A binder for this site on a bacterial DUF433 domain-containing protein faces mixed chemistry: aromatic rings, charged side chains and exposed backbone lie close together, and covering the oily parts risks stripping water from the polar ones. Every structure and outcome here comes from computation, with nothing measured at the bench.

Target sequence: MAETKERKIIRTEHPHIVKVEGVCGGREVIIGTRIPVWLIANFWKMGMKPEEIAEEYDLPLSQIFDALSYYLDHKDEIERQIEENRFPPGFPDEWEQIEEGVWVWRPKQKG

Starting minibinder, 71 residues: SMSYKELRAEIKKALLTPMSADESAKEILSIAKEGVADYFPGQEPTIDEELKGNVLFFYFPDSDAELGVRI

Predicted starting complex, target first:
């Protein structure tokens, strides 16, 4: 008897965009991944082209456009998600960069 | 180290691998632990379930430290 963890998947009106219980707080993701729509939308808003986003994450361009279309259909909500997930105060300036795109933070000790 | 350079690539790959959310999280935690073992030897990280910007943050409770990896 197979023991499979059943997760509720809520499909949206967009074929590649779903909500999955326990993934990204239930926020919209690209189906089969943990990549949220709000992240794709944020890259696009910051000037990254859809083709560049697709290449960066090795995702079909159709799925990137579907995420952007979803964003435009649900703009107020997705922008709220972007705001909720802004970088924490002090990042990255107060962090030690140990490699390109990799940072470490430790509580400071009094000298 | 070479492990830091490959850390980002492995995490991005794990985020896109067709597996359950639980399996993906386990894989991502394993990659982070191994990728920074020189910095946090033998320590078990936890992760946020949500990204902040384009960065995935890990917490190392034994050191009260954080790791951020751009995806």
């Amino acid at each position: 008897m197979a023991e499979t963890k059943e997760r509720k998947i809520i499909r949206t009106e967009h074929p590649h965009i779903v909500k999955v219980e326990g993934v990204c707080g239930g926020r919209e993701v690209i189906i089969g991944t943990r990549i949220p729509v709000w992240l794709i939308a944020n890259f696009w808003k910051m000037g990254m082209k859809p083709e560049e986003i697709a290449e960066e994450y090795d995702l079909p361009l159709s799925q990137i456009f579907d995420a952007l279309s979803y964003y435009l259909d649900h703009k107020d909500e997705i922008e709220r998600q972007i705001e909720e997930n802004r970088f924490p105060p002090g990042f990255p300036d107060e962090w030690e960069q140990i490699e390109e795109g990799v940072w470490v933070w430790r509580p400071k000790q009094k000298g | 180290s070479m492990s830091y350079k490959e850390l980002r690539a492995e995490i991005k790959k794990a985020l896109l691998t067709p597996m359950s959310a639980d399996e993906s999280a386990k894989e991502i935690l394993s990659i982070a632990k191994e990728g920074v073992a020189d910095y946090f030897p033998g320590q078990e990280p936890t992760i946020d379930e949500e990204l902040k910007g384009n960065v995935l943050f890990f917490y190392f409770p034994d050191s009260d430290a954080e790791l951020g990896v751009r995806i």

Each round mutates the best binder so far, the incumbent, and is judged against it.

## Round 1: position 50

In the Glu50 to Leu variant, the binder's predicted hold is far weaker. Glu50 forms a salt bridge with target Arg27 and rests against target Cys24. Leucine cannot pair charges, but the variant has no reliable placement on the target, so the cause stays open.

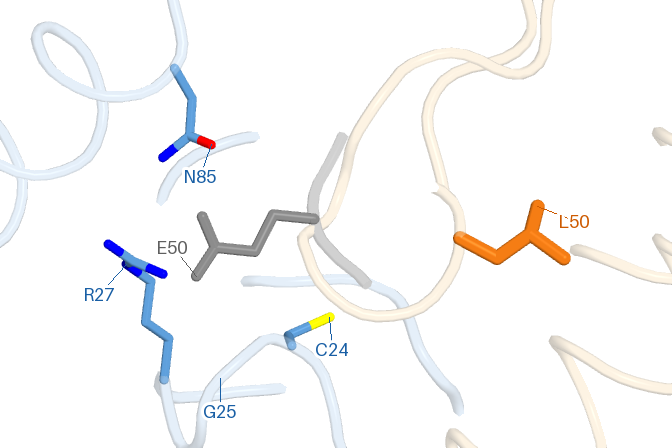
Glu50 to Leu, overlaid on the earlier pose, with the old side chain gray, the new orange, and target Cys24, Gly25, Arg27 and Asn85 blue. Only one of the repeated predictions is pictured each time, with dashes for its possible hydrogen bonds; the discussion ignores those that don't recur across predictions.

## Round 2: positions 15, 50, 68

Predicted affinity with Leu15 to Val, Glu50 to Gly and Gly68 to Gln drops sharply. In the incumbent, Leu15 and Gly68 hydrogen-bond backbone to backbone with target Arg34 and Trp103, respectively. New side chains might disturb these pairings, but no trustworthy complex emerges to show it.

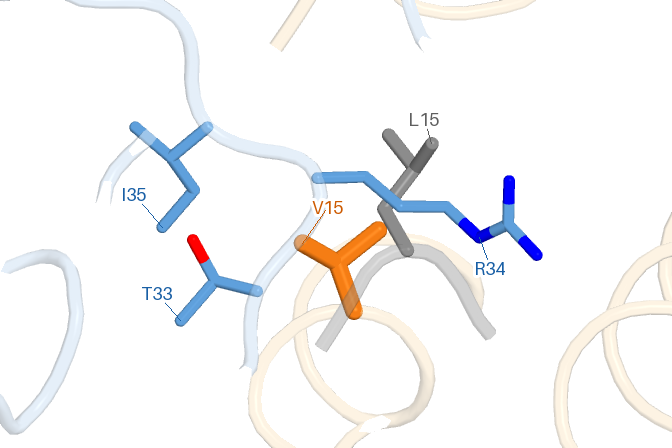
Leu15 to Val beside target Thr33, Arg34 and Ile35.

## Round 3: positions 57, 68, 70

Carrying Phe57 to Trp, Gly68 to Ala and Arg70 to Lys, the binder is expected to attach far less firmly. Phe57 nestles against target Pro88, Phe91 and Trp95, while Arg70 pairs with target Glu100. Extra bulk on the binder's strands may crowd the interface, though the variant's position is too uncertain to tell.

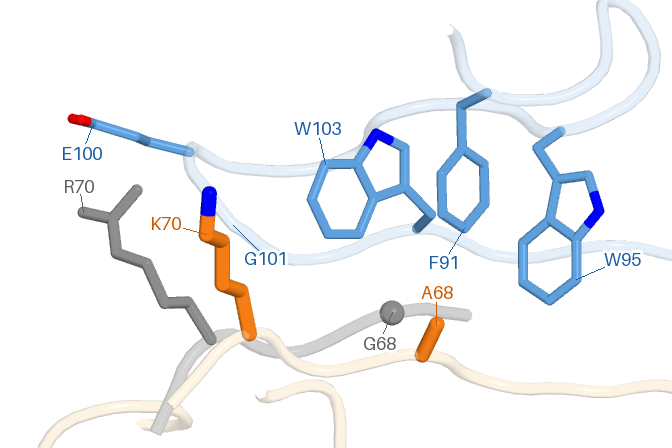
Arg70 to Lys and Gly68 to Ala near target Glu100, Gly101 and Trp103.

## Round 4: positions 21, 24, 59

Given Ala21 to Asp, Ser24 to Asn and Tyr59 to His, the design is predicted to bind better, and it becomes the incumbent. In the second helix, Asp21 adds a salt bridge to target Arg34 and hydrogen bonds to the backbone of target Gly22, Cys24 and Gly25. A carboxylate plausibly suits this loop better than alanine's methyl group. Asn24 gains a hydrogen bond to the same arginine, while position 59 has no lasting contact before or after. No mutation can be credited alone.

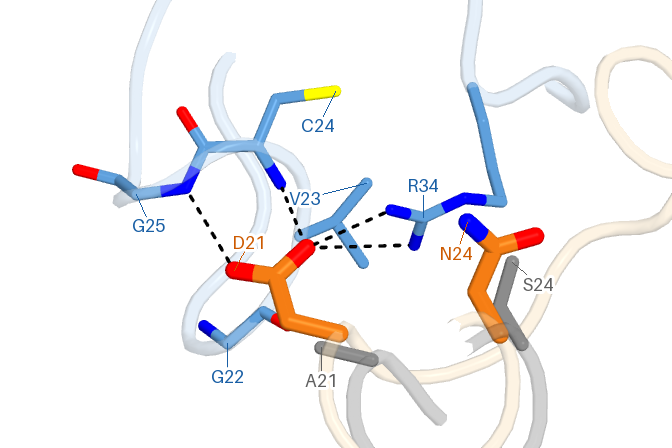
Ala21 to Asp and Ser24 to Asn near target Gly22, Cys24, Gly25 and Arg34, with the old binder overlaid on the new pose.

## Round 5: positions 14, 15, 70

Computed for Ala14 to Glu, Leu15 to Ser and Arg70 to Lys: much weaker binding. Ala14 and Leu15 sit in the first helix beside target Arg34, and Arg70 lies against target Trp103. Lysine keeps the charge but lacks arginine's flat guanidinium group. Without a dependable structure, the cause is unresolved.

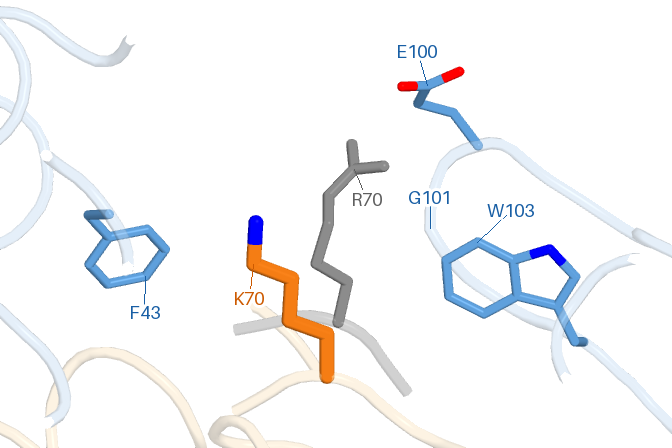
Arg70 to Lys, overlaid on the earlier pose, near target Glu100, Gly101 and Trp103.

## Round 6: positions 53, 55, 70

With Gly53 to Met, Val55 to Phe and Arg70 to Ser, the modelled hold is weaker. Met53 adds packing against target Asn42, Arg86 and Phe87, and Phe55 keeps valine's aromatic partners. Ser70 loses the salt bridge to target Glu100 and the contact with target Trp103, which may outweigh the added packing.

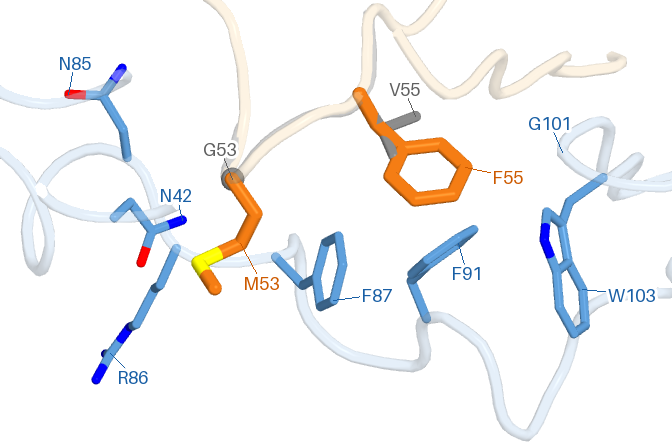
Gly53 to Met and Val55 to Phe among target Asn42, Arg86, Phe87, Phe91 and Trp103.

## Round 7: positions 50, 51, 69

Predicted affinity with Glu50 to Pro, Leu51 to Phe and Val69 to Met stays about level, so the incumbent remains. Pro50 gives up the bridge to target Arg27, Phe51 only grazes leucine's partner, target Trp38, and position 69 stays marginal. The bridge thus seems dispensable here, although new contacts from binder Tyr39 and Leu67 may compensate.

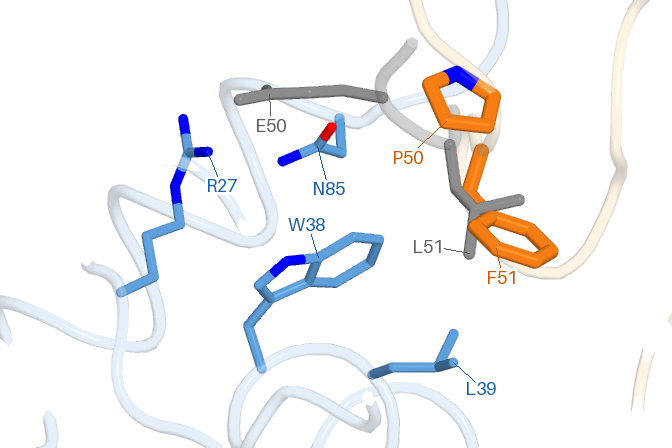
Leu51 to Phe and Glu50 to Pro near target Arg27, Trp38 and Asn85.

## Round 8: positions 16, 52, 71

Carrying Leu16 to Tyr, Lys52 to Gln and Ile71 to Phe, the binder is expected to attach less firmly. Tyr16 trades target Leu59 for target Tyr57, Gln52 loosens lysine's contact with target Asn85 and Pro88, and Phe71 merely skims the surface. The larger rings appear to buy little packing.

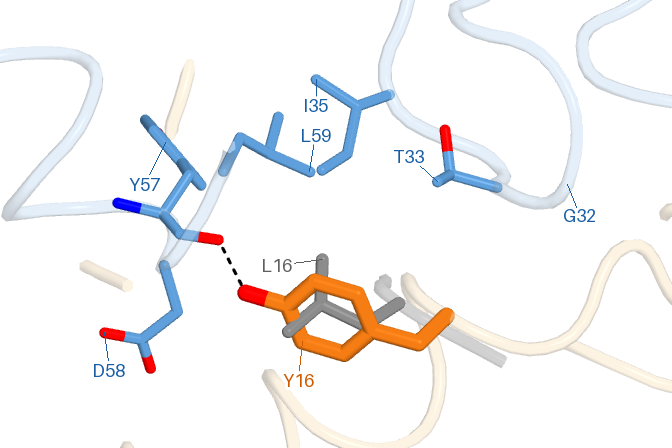
Leu16 to Tyr beside target Ile35, Tyr57 and Leu59.

## Round 9: position 18

Given Pro18 to Ile, the design is predicted to bind worse. Isoleucine settles against target Gly32, which proline only brushes, but binder Met19 and Asp21 lose hydrogen bonds to the target. Proline's ring restricts the backbone and may hold this loop in a shape that serves its neighbours.

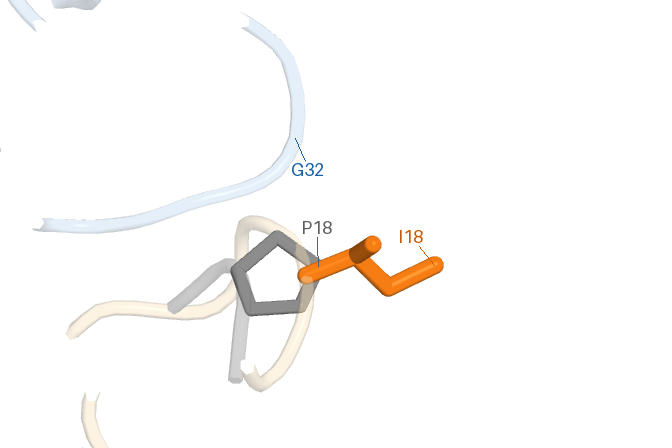
Pro18 to Ile beside target Gly32.

## Round 10: position 30

Computed for Ser30 to Ala: essentially unaltered binding. Neither side chain at this second-helix position steadily touches the target, so the hydroxyl probably matters little. Serine stays.

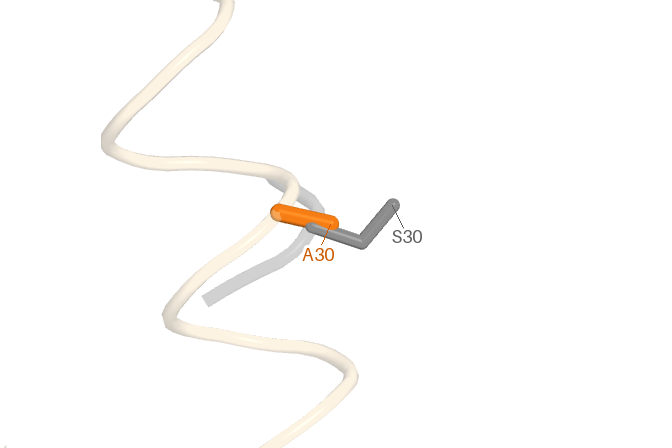
Ser30 to Ala, with no target residue near enough to draw.

## Round 11: positions 19, 62, 71

With Met19 to Gln, Asp62 to Ala and Ile71 to Val, the predicted hold is stronger, and all three are carried forward. Gln19 retains a backbone hydrogen bond to target Arg34, and position 62 remains without a steady partner. Terminal Val71 gains a hydrogen bond from its backbone to target Tyr57. A smaller side chain may seat the terminus better, though this round cannot isolate that effect.

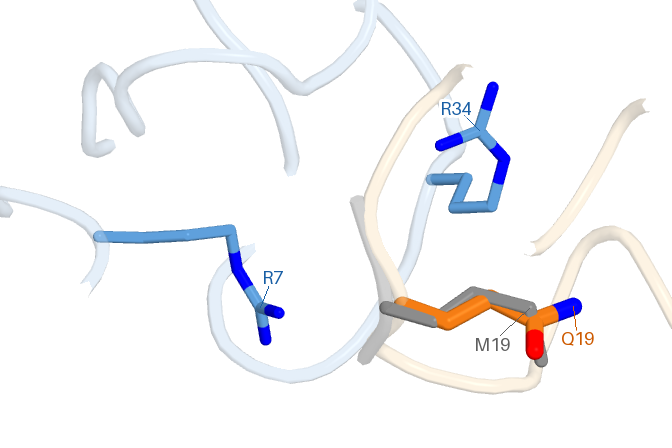
Met19 to Gln near target Arg7 and Arg34.

## Round 12: position 24

Predicted affinity for Asn24 to Asp falls steeply. Asparagine lies against target Arg34, whereas aspartate makes no lasting contact, and binder Asp21 lets go of target Gly22. An acid near arginine looks attractive, but a second carboxylate one helical turn from Asp21 may repel it.

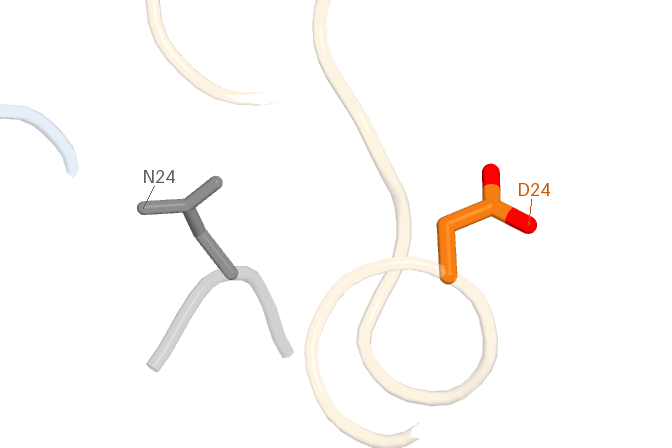
Asn24 to Asp, with the old binder overlaid on the new pose and no target residue near enough to draw.

## Round 13: position 18

Carrying Pro18 to Ile, the current incumbent is expected to attach less firmly. Isoleucine reaches target Thr33 as well as Gly32, yet binder Gln19 loses its backbone bond to target Arg34. As in round 9, local packing seems to come at a neighbour's expense.

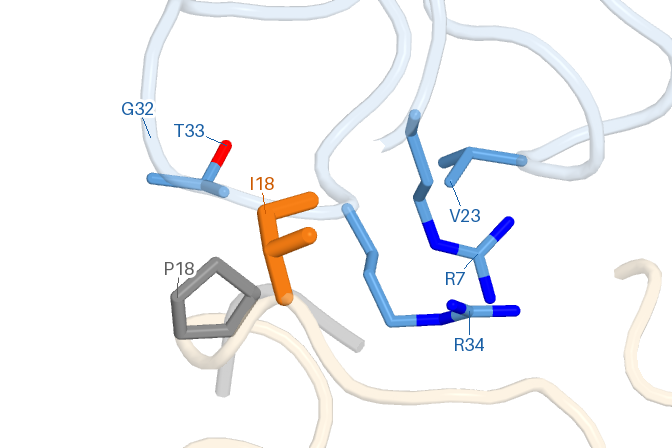
Pro18 to Ile near target Gly32, Thr33 and Arg34.

## Round 14: position 66

Given Glu66 to Met, the design is predicted to bind about the same, and glutamate stays. Both residues lie against target Trp95 and Trp105 and pair with the latter's backbone. Charge appears secondary at this strand position.

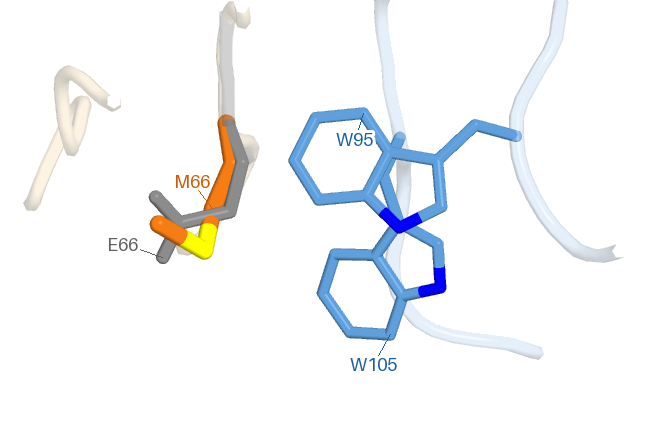
Glu66 to Met beside target Trp95 and Trp105.

## Round 15: position 56

Computed for Leu56 to Tyr: tighter binding, giving a new incumbent. Neither residue at this first-strand position steadily contacts the target, so direct contacts do not explain the gain. Binder Lys12 and Leu15 now meet target Tyr57, and Leu15 also meets target Ile35, suggesting an indirect adjustment of the first helix.

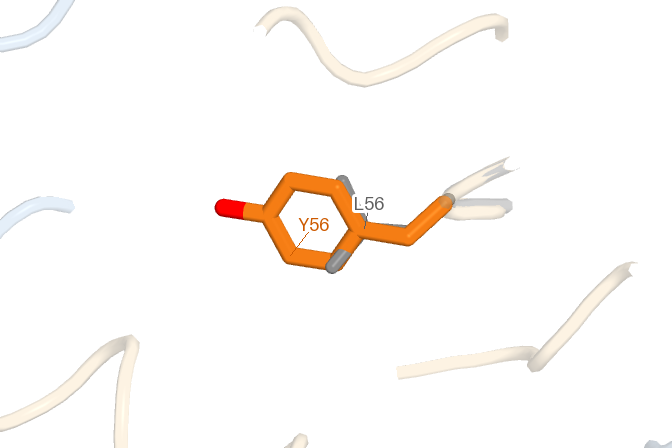
Leu56 to Tyr, with no target residue within drawing range.

## Round 16: position 71

In the Val71 to Ile variant, the modelled hold is weaker. Isoleucine keeps the backbone bond to target Tyr57 and adds packing there, but binder Leu15 loses contact with that tyrosine and with target Ile35. One extra carbon may hinder the helix's approach. This single reversal supports a role for valine in round 11.

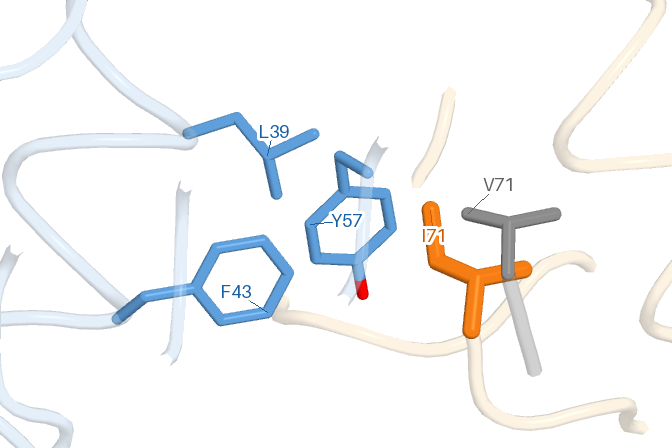
Val71 to Ile near target Leu39, Phe43 and Tyr57.

## Round 17: positions 40, 52, 63

Predicted affinity with Phe40 to Ala, Lys52 to Thr and Ser63 to Val goes far down. Positions 40 and 63 lose only glancing contacts. Thr52 loosens lysine's contact with target Asn85, and binder Leu51 and Gly53 both lose backbone bonds to it. Branched threonine may distort this loop, though the other mutations could contribute.

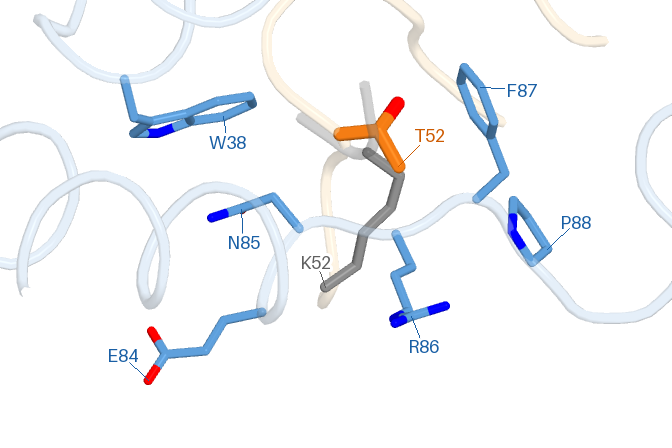
Lys52 to Thr near target Trp38, Asn85 and Pro88.

## Round 18: positions 17, 24, 71

Carrying Thr17 to Ile, Asn24 to Glu and Val71 to Ile, the binder is expected to attach less firmly. Ile17 gains a backbone bond to target Arg34, but Glu24 loses touch with that arginine and Ile71 lacks the bond to target Tyr57. This agrees with rounds 12 and 16, without apportioning the loss.

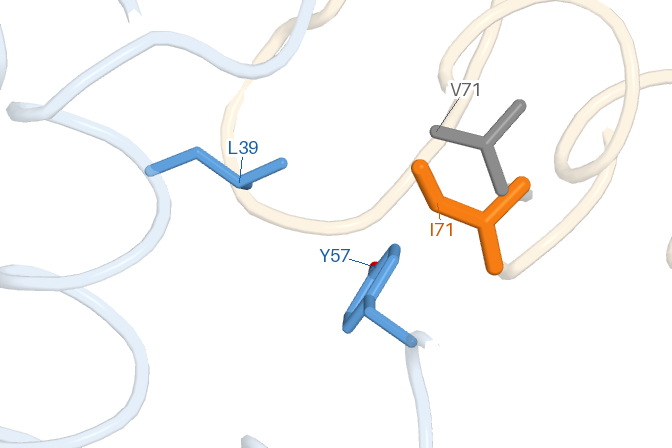
Val71 to Ile beside target Leu39 and Tyr57.

## Round 19: position 70

Given Arg70 to His, the design is predicted to bind far worse. Histidine preserves the backbone bond to target Gly101 and the packing against target Trp103, but loses the salt bridge to target Glu100. Shorter and mostly uncharged, it probably cannot replace arginine's reach and charge.

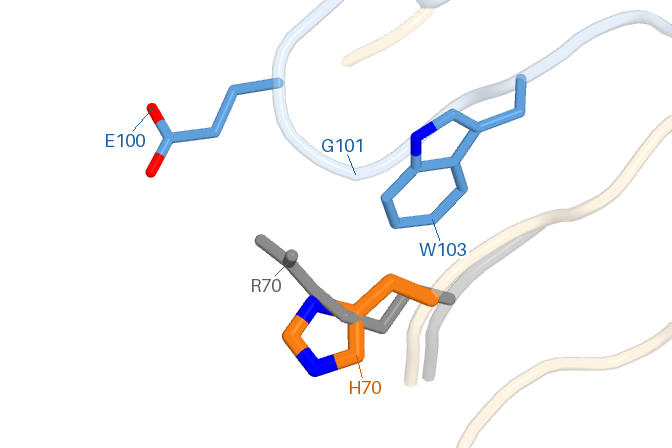
Arg70 to His near target Glu100, Gly101 and Trp103.

## The resulting binder

The best design is the round 15 variant, predicted to bind far better than the start. It carries Met19 to Gln, Ala21 to Asp, Ser24 to Asn, Leu56 to Tyr, Tyr59 to His, Asp62 to Ala and Ile71 to Val.

Final sequence: SMSYKELRAEIKKALLTPQSDDENAKEILSIAKEGVADYFPGQEPTIDEELKGNVYFFHFPASDAELGVRV

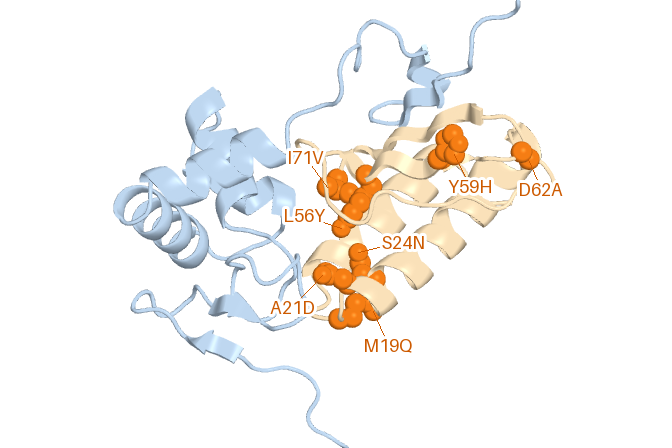
The final complex, with the target pale blue, the binder pale orange and side chains changed from the start as orange spheres.

The predictions favor a binder that preserves its backbone hydrogen bonds: binder positions 66, 68 and 70 to target Trp105, Trp103 and Gly101, and binder positions 51 and 53 to target Asn85. Hydrophobic side chains accompany them, with binder Val55 and Phe57 against target Phe91 and binder Leu15 against target Ile35 and Tyr57.

They also favor arginine at binder position 70, opposite target Glu100, and aspartate at 21 with neutral asparagine at 24, around target Arg34. Rigid proline at 18, compact valine at 71 and tyrosine at 56 appear to help other contacts form. They disfavor acids at 24, isoleucine at 18 or 71, leucine at 50 and histidine at 70, and every combination replacing Gly68 or Arg70 fares worse. Added packing at one position should always be weighed against the contacts lost elsewhere.